# Binder substitutions at a mixed strand surface of a Pseudoalteromonas EF-hand protein

The target is an EF-hand domain-containing protein from Pseudoalteromonas, possibly a single domain of it. The site is chemically mixed: greasy side chains on neighbouring strands sit among threonines, asparagines and glycines, with positive and negative charges around them. A binder must bury hydrophobic surface there without stranding polar groups or placing like charges together. All structures and outcomes below are computed predictions; nothing was measured in an experiment.

Target sequence: MPYMKNYLLSAATLGLLSTSTLANAHLMVAEHGTLNFIDNNVFIVLSIPMSAFKRVDENKDGKVSIIEFNAHKKLIAKRVKKNVYLADHQYKFTIDGLLLNPEASHTHKSNNIDQVTITGRYSLPSKLTKVNFNVKLFSNNEHKQHYQITAVNKTQKLTHQFELSPMSPFSKVFTN

Starting binder sequence: MDEEEAKIYLENLKFLRIFMKDDKETGDYSEEVRKLVRKAYKSLRKRLKKYLKENGLSEEVLN

Predicted starting complex, target first:
Amino acid sequence: MPYMKNYLLSAATLGLLSTSTLANAHLMVAEHGTLNFIDNNVFIVLSIPMSAFKRVDENKDGKVSIIEFNAHKKLIAKRVKKNVYLADHQYKFTIDGLLLNPEASHTHKSNNIDQVTITGRYSLPSKLTKVNFNVKLFSNNEHKQHYQITAVNKTQKLTHQFELSPMSPFSKVFTN
Amino acid sequence: MDEEEAKIYLENLKFLRIFMKDDKETGDYSEEVRKLVRKAYKSLRKRLKKYLKENGLSEEVLN
């Protein structure tokens, strides 16, 4: 019986590795982010596609200039605080010290903003042991609908990677 | 940027530096994440430097 269990587990592992190859191909186009836990603070860095921010394009040319970005900076920040959060079963934790860094595209004759890199932190209660990370900001561009998140807990020396997408816009930060 | 916001940014900067230093030893970040974090650190530092200069404050706190 132990050897039968080991063979079945091995076969399931190989099958999962095959599906992981397809998932890895999807991750090659992912936007990246990190959650860095130390004590009661969580420091976030996240790249968000500019196209995830609907109705920022005032002239409707499908492009967002630095001028248009700056004109909507407060609206963009408000949408990030609302839609990029940590939560447990009772509370939602929003970003403090949010900084928006527009990333210009260098394609052709325009310096359109392609992405916004955000930084900030979450302050958590000292006894909080389980949180999930939520991102409710997705581009309509199918190649820009995935976030690959790396979570690091400095005190416990834990690292966990997970993906968010429109079909799964939240995940437990750590599985344990 | 006001004074309270600058204090939060400074805390974020100091902790990003710690995680970047730890990554050199642990290798927790992928190359893509490492590049993202480094860029975020530089942007945050630049914004704080501008604030300090505009208000005639010492830049030593950035080190």

The binder is a 63-residue minibinder, with its two contacting helices joined by a loop. In the starting model, binder helix 1 placed N12 and F15 against target F43, E11 beside R121, and D22 beside K154. The loop residue D28 met V152 and T159. Binder helix 2 laid E32 and L36 on H32, with L44 and R47 near L99. Each round below was compared with the parent sequence, meaning the best design up to that point.

## N12D and D22N

This round made two helix 1 substitutions, N12D and D22N. The pair was predicted to render the binder far less sticky toward the target, so the parent sequence stayed unchanged. N12 had packed on F43, and D22 had formed a salt bridge with K154. The new model gave no reliable placement for either residue. A charge at position 12, beside aromatic F43, may have been unfavorable, but the pair cannot be separated here.

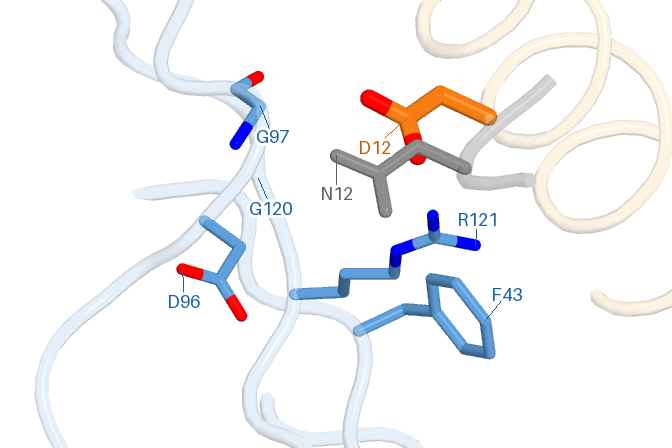
Close-up of N12D near target residues F43, D96, G97, G120 and R121, with the old side chain gray, the new one orange and the target's residues blue. These views use one predicted model apiece and draw its polar contacts as dashes; a bond that most other predictions lack is treated as absent in the text.

## E32D

The single substitution E32D, on helix 2, looked like a non-event for predicted binding, and the parent sequence was kept. Both E32 and D32 packed on target H32. Elsewhere, L16 gained contact with V45 while K39 lost its salt bridge with E103. Aspartate keeps the negative charge on a shorter side chain, which may be why little changed.

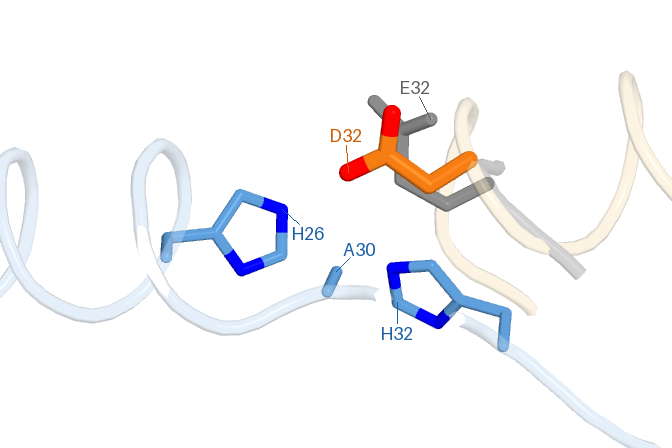
Close-up of E32D with target residues H26, A30 and H32.

## D28E and E32L

Here the loop substitution D28E was combined with E32L on helix 2. The binder was modelled as likely much looser than the parent sequence, which therefore stood. D28 had packed on V152 and hydrogen-bonded to T159; E28 made only faint contact with V152, T159 and Q161. L32 still packed on H32 and added M28. D22 also gained packing on K154, and S43 gained a hydrogen bond to N101. These mixed changes do not explain so large a predicted drop, nor do they show which substitution caused it.

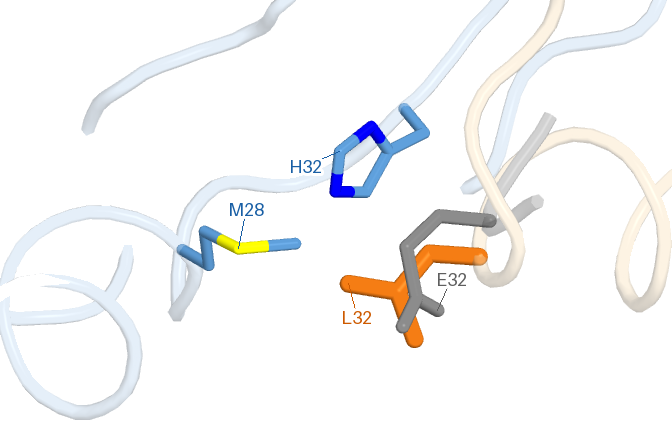
Close-up of E32L with target residues M28 and H32.

## N12Q

N12Q, alone on helix 1, was predicted to make the binder less sticky toward the target, and it was not carried forward. N12 had packed on F43. Q12 kept that contact, added T119 and G120, and formed a hydrogen bond to T119, while S43 gained one to N101. More contacts thus accompanied a worse prediction. One inference is that the longer, more flexible glutamine costs more to hold in place.

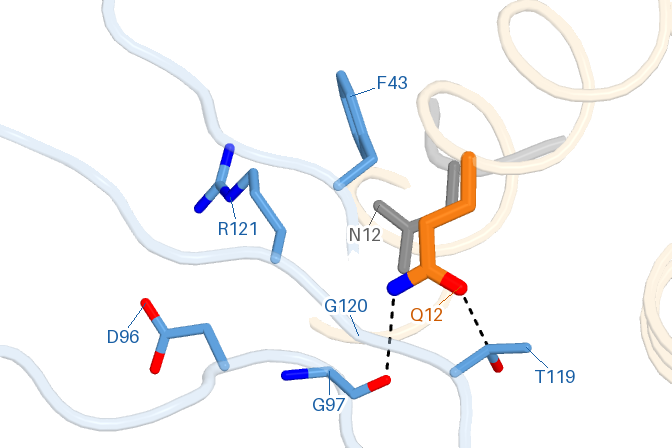
Close-up of N12Q with target residues F43, D96, G97, T119, G120 and R121.

## E11D and E32P

E11D on helix 1 was paired with E32P on helix 2. Together they were a loss for predicted binding, leaving the parent sequence as it was. D11 retained the salt bridge with target R121 and also packed on F43; P32 still packed on H32. The contacts therefore give no clear reason for the loss. Proline can disturb a helix, but this model does not show that it did, and neither substitution was tested alone.

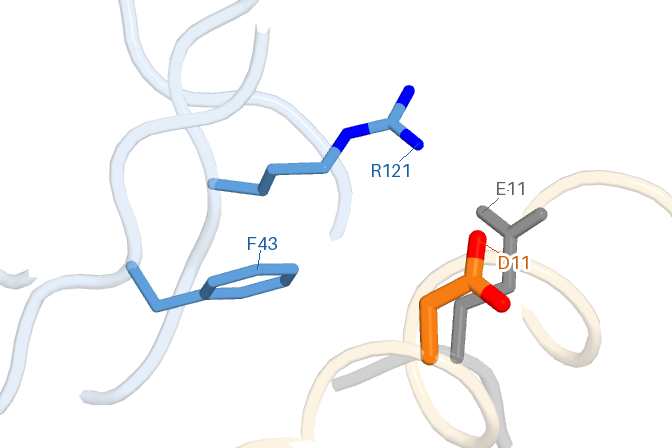
Close-up of E11D with target residues F43 and R121.

## D22N and D28S

D22N returned, this time with the loop substitution D28S. The binder was predicted to be likely much tighter than the parent sequence, and both substitutions were carried forward. N22 packed on K154 in place of D22's salt bridge. S28 only lightly met T150 and V152, without D28's hydrogen bond to T159.

The gains lay elsewhere: I8 packed on L99, E11 packed on R121, and the N12 side chain hydrogen-bonded to the backbone of G97. Y9 lost G97 and A40 lost V45. A slightly better seating of helix 1 is a possible reading, but the local contacts do not explain the improvement, and credit belongs to the pair.

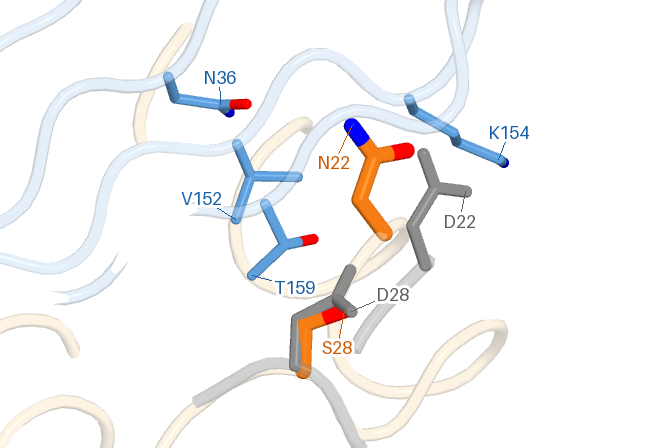
Close-up of D28S and D22N with target residues N36, V152, K154 and T159.

## E11R and V33T

Against the new parent sequence, E11R on helix 1 was joined by V33T on helix 2. The pair was predicted to leave the binder less sticky toward the target, and neither was kept. E11 had packed on R121 and formed a salt bridge with it. R11 found a salt bridge with D96 but sat close to R121, a like charge. T33 kept V33's contact with T34, and N22 gained a hydrogen bond to K154. Repulsion at R121 is a plausible cause, though V33T was not separated from it.

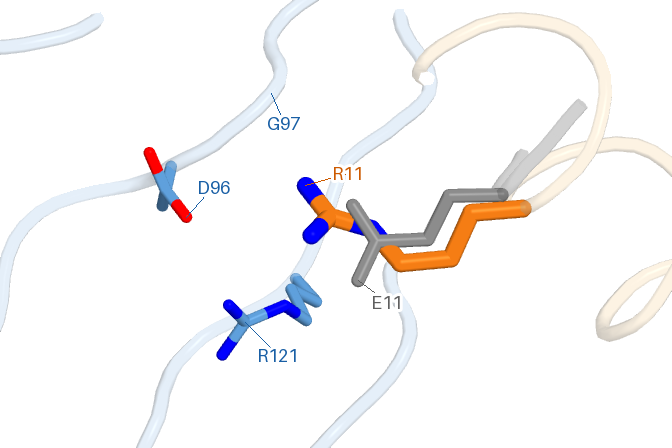
Close-up of E11R with target residues D96, G97 and R121.

## E32N and R47T

Two helix 2 substitutions, E32N and R47T, were made together. They amounted to a non-event for predicted binding, so the parent sequence remained. N32 still packed on H32. The R47 side chain had hydrogen-bonded to the backbone of L100 and to N101; T47 held no steady contact with the target. The likely inference is that R47's polar contacts add little to the prediction.

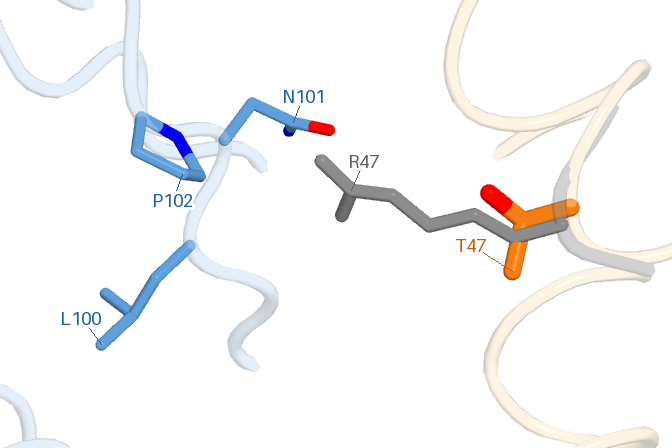
Close-up of R47T with target residues L100, N101 and P102.

## E32D and A40T

E32D was tried again, now with A40T, also on helix 2. The binder was modelled as likely on par with the parent sequence, which was retained. D32 packed on H32 as E32 had. A40 had only grazed N101, T117 and T119, whereas T40 packed on T117; N12 meanwhile lost T119. Threonine is only modestly larger than alanine, and the small exchange of contacts fits the level result.

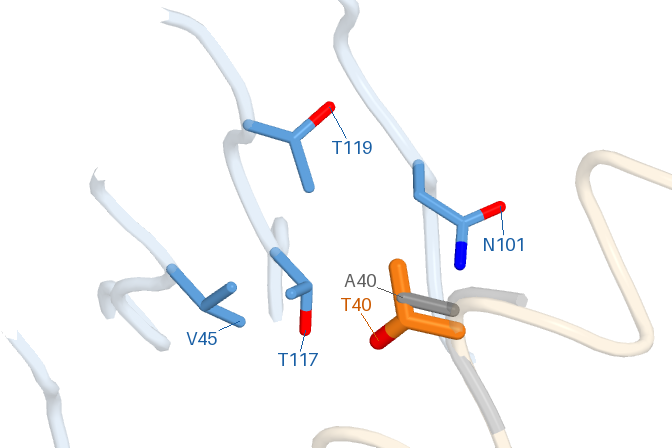
Close-up of A40T with target residues V45, N101, T117 and T119.

## F15I

F15I changed one residue in the middle of helix 1. It was predicted to make the binder far less sticky toward the target, and the parent sequence stood. F15 had packed on I38, N41, F43 and R121, while I15 kept only F43. E11 also lost packing on R121, N12 lost T119, and L16 lost F43. The smaller, beta-branched isoleucine may simply have filled this part of the interface poorly.

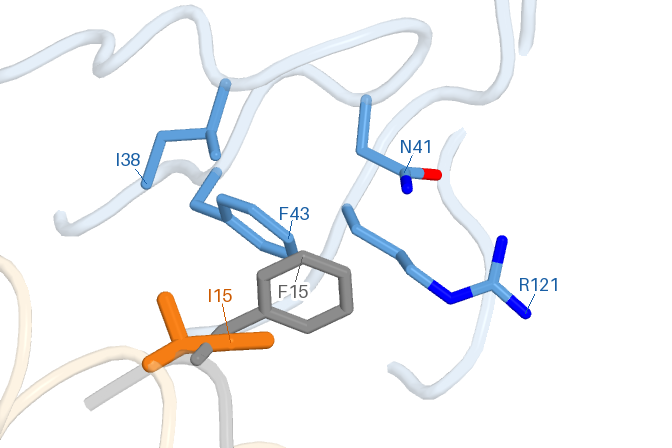
Close-up of F15I with target residues I38, N41, F43 and R121.

## E25K and E32Q

E25K, near the end of helix 1, was combined with E32Q on helix 2. The two were a loss for predicted binding and were not adopted. E25 had formed a salt bridge with target K154; K25 had no steady contact. Q32 still packed on H32, and V33 gained H32, but F15 lost N41 and R121, and L16 lost F43. Replacing an acid with a base near K154 is the likelier problem, though this round did not isolate it.

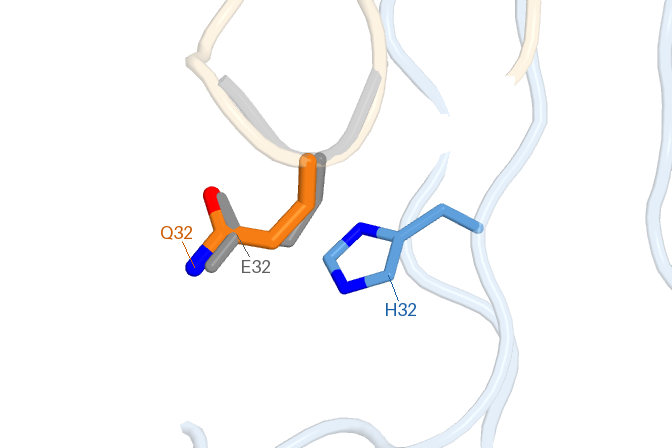
Close-up of E32Q with target residue H32, the old binder laid onto the new pose.

## L36A

L36A shortened a hydrophobic side chain on helix 2. The binder was predicted to be likely much looser than the parent sequence, which was left in place. L36 had packed on H32, V45 and T117; A36 only skimmed E103 and T117. On helix 1, E11 lost packing on R121, and F15 lost I38 and N41. The inference is direct: alanine offers much less hydrophobic surface to bury.

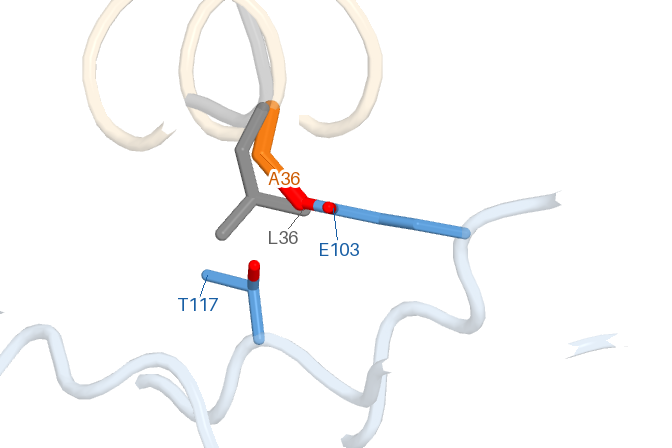
Close-up of L36A with target residues E103 and T117, the old binder laid onto the new pose.

## F19L

F19L replaced an aromatic residue on helix 1. It was predicted to render the binder stickier toward the target, a plain gain, and it joined D22N and D28S in the parent sequence. F19 had packed on T34, whereas L19 packed on N36 and F43. N22 gained a hydrogen bond to K154, and Y29 gained T34 and a hydrogen bond to N36. Y29 lost T150 and V152, and N12 lost T119. The smaller, flexible leucine may fit better beside F43.

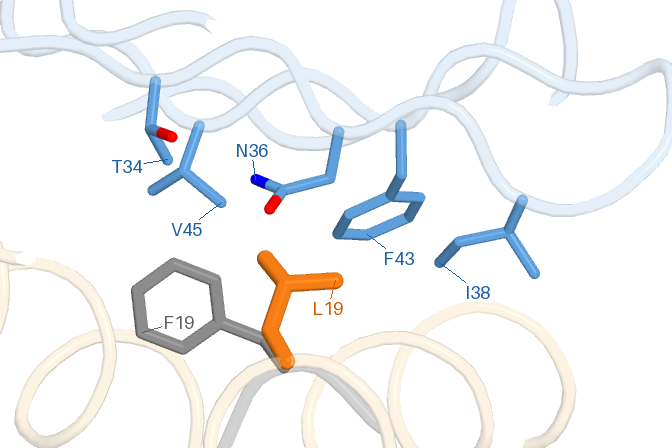
Close-up of F19L with target residues T34, N36, I38, F43 and V45.

## R47N

R47N tested position 47 on its own. It registered as a non-event for predicted binding, so R47 stayed. The arginine had packed on N101, hydrogen-bonded to it, and reached the backbone of L100. N47 made only slight contact with N101. As with R47T, losing these polar contacts was tolerated, which suggests a peripheral role.

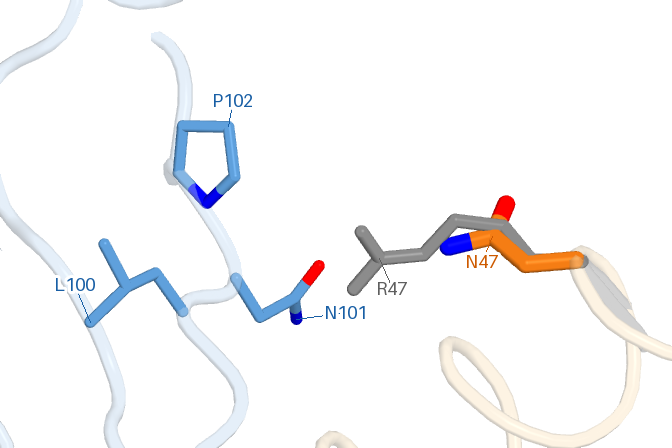
Close-up of R47N with target residues L100, N101 and P102.

## L44V

L44V trimmed a hydrophobic residue on helix 2. The binder was modelled as likely on par with the parent sequence, and L44 was retained. V44 still packed on L99. K39 lost its salt bridge with E103, and R47 lost its hydrogen bonds to L100 and N101. Valine remains hydrophobic, so the preserved L99 contact may account for the level prediction.

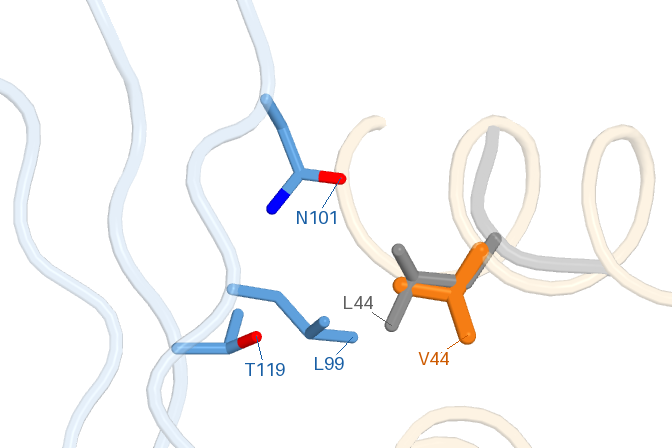
Close-up of L44V with target residues L99, N101 and T119.

## N12H and S43T

N12H on helix 1 was paired with S43T on helix 2. Together they were predicted to leave the binder no more or less sticky toward the target, and neither was carried forward. H12 kept packing on F43 and L99 and hydrogen bonds to T119 and the G97 backbone; it lost the one to the G120 backbone but packed on T119. T43 packed on N101 where S43 had hydrogen-bonded. Histidine's polar ring can probably serve here much as asparagine does.

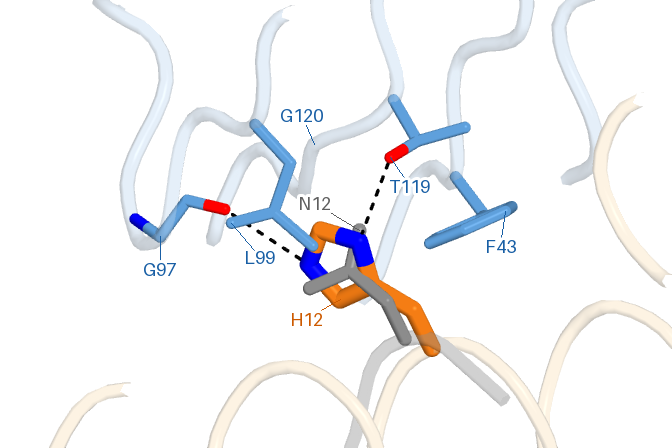
Close-up of N12H with target residues F43, G97, L99, T119 and G120.

## F15L and L19I

F15L and L19I altered two hydrophobic positions on helix 1. The pair was a non-event for predicted binding, so F15 and L19 both stayed. L15 kept F43 but lost I38, N41 and R121, while I19 held N36 and F43. E11 lost packing on R121, N12 lost F43, and I18 lost I38. The contacts alone do not explain why this matched the parent sequence when F15I had not. Leucine lacks isoleucine's beta branch, but residue 19 also differed between the two tests.

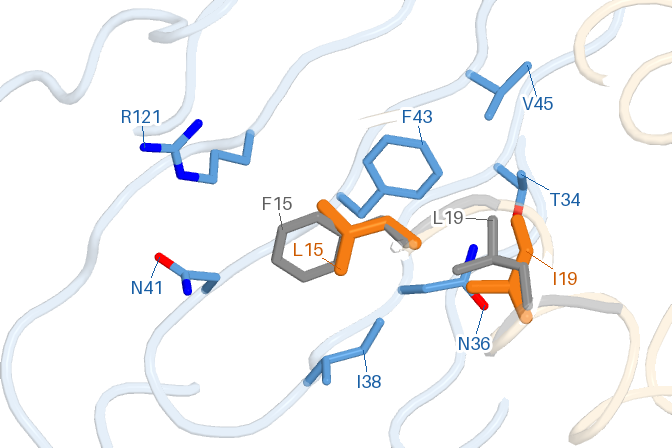
Close-up of L19I and F15L with target residues T34, N36, I38, N41, F43, V45 and R121.

## Final design

The overall best design carried D22N, D28S and F19L, and was predicted to bind far better than the starting sequence. Its modelled interface was confident, but whether it binds in reality is unknown.

Final binder sequence: MDEEEAKIYLENLKFLRILMKNDKETGSYSEEVRKLVRKAYKSLRKRLKKYLKENGLSEEVLN

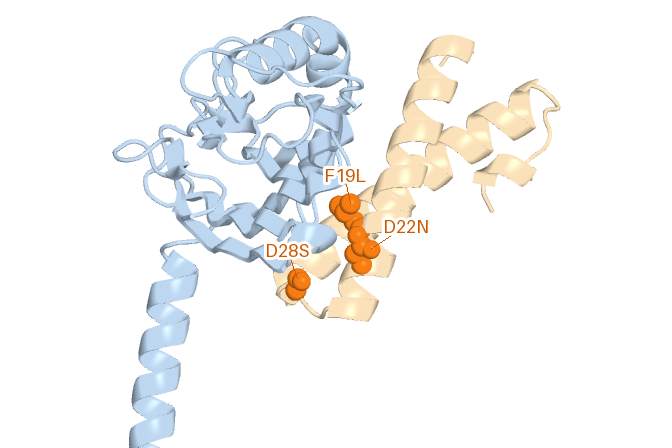
The whole final complex, with the target pale blue, the binder pale orange, and the side chains that differ from the start shown as orange spheres.

## What this target wants from a binder

The predictions favor a hydrophobic core made by both binder helices. L36 has the clearest support: cutting it to alanine, alone, was costly. Position 15 favors phenylalanine. Isoleucine alone was much worse, while leucine was tolerated alongside L19I. At position 19, leucine improved on phenylalanine, and isoleucine held level in that same pair.

Position 12 favors a compact polar side chain near F43, G97 and T119. Glutamine was worse alone, aspartate failed alongside D22N, and histidine was tolerated with S43T.

Acids appear to suit the positions facing target bases: E11 at R121 and E25 at K154. Basic replacements at both accompanied losses, though always with a second substitution. Charge is not the whole story, since E11D also lost ground beside E32P despite keeping its salt bridge. Nor does every acid near K154 help: N22 and S28 together were strongly favored over two aspartates, though their separate contributions are unknown.

Other positions look permissive. E32D was neutral alone, R47 tolerated asparagine, and L44 tolerated valine. The predictions advise against shrinking L36, placing isoleucine at position 15, or setting bases against R121 and K154. They also caution against judging a substitution by its contacts alone, since N12Q gained several and still ranked worse.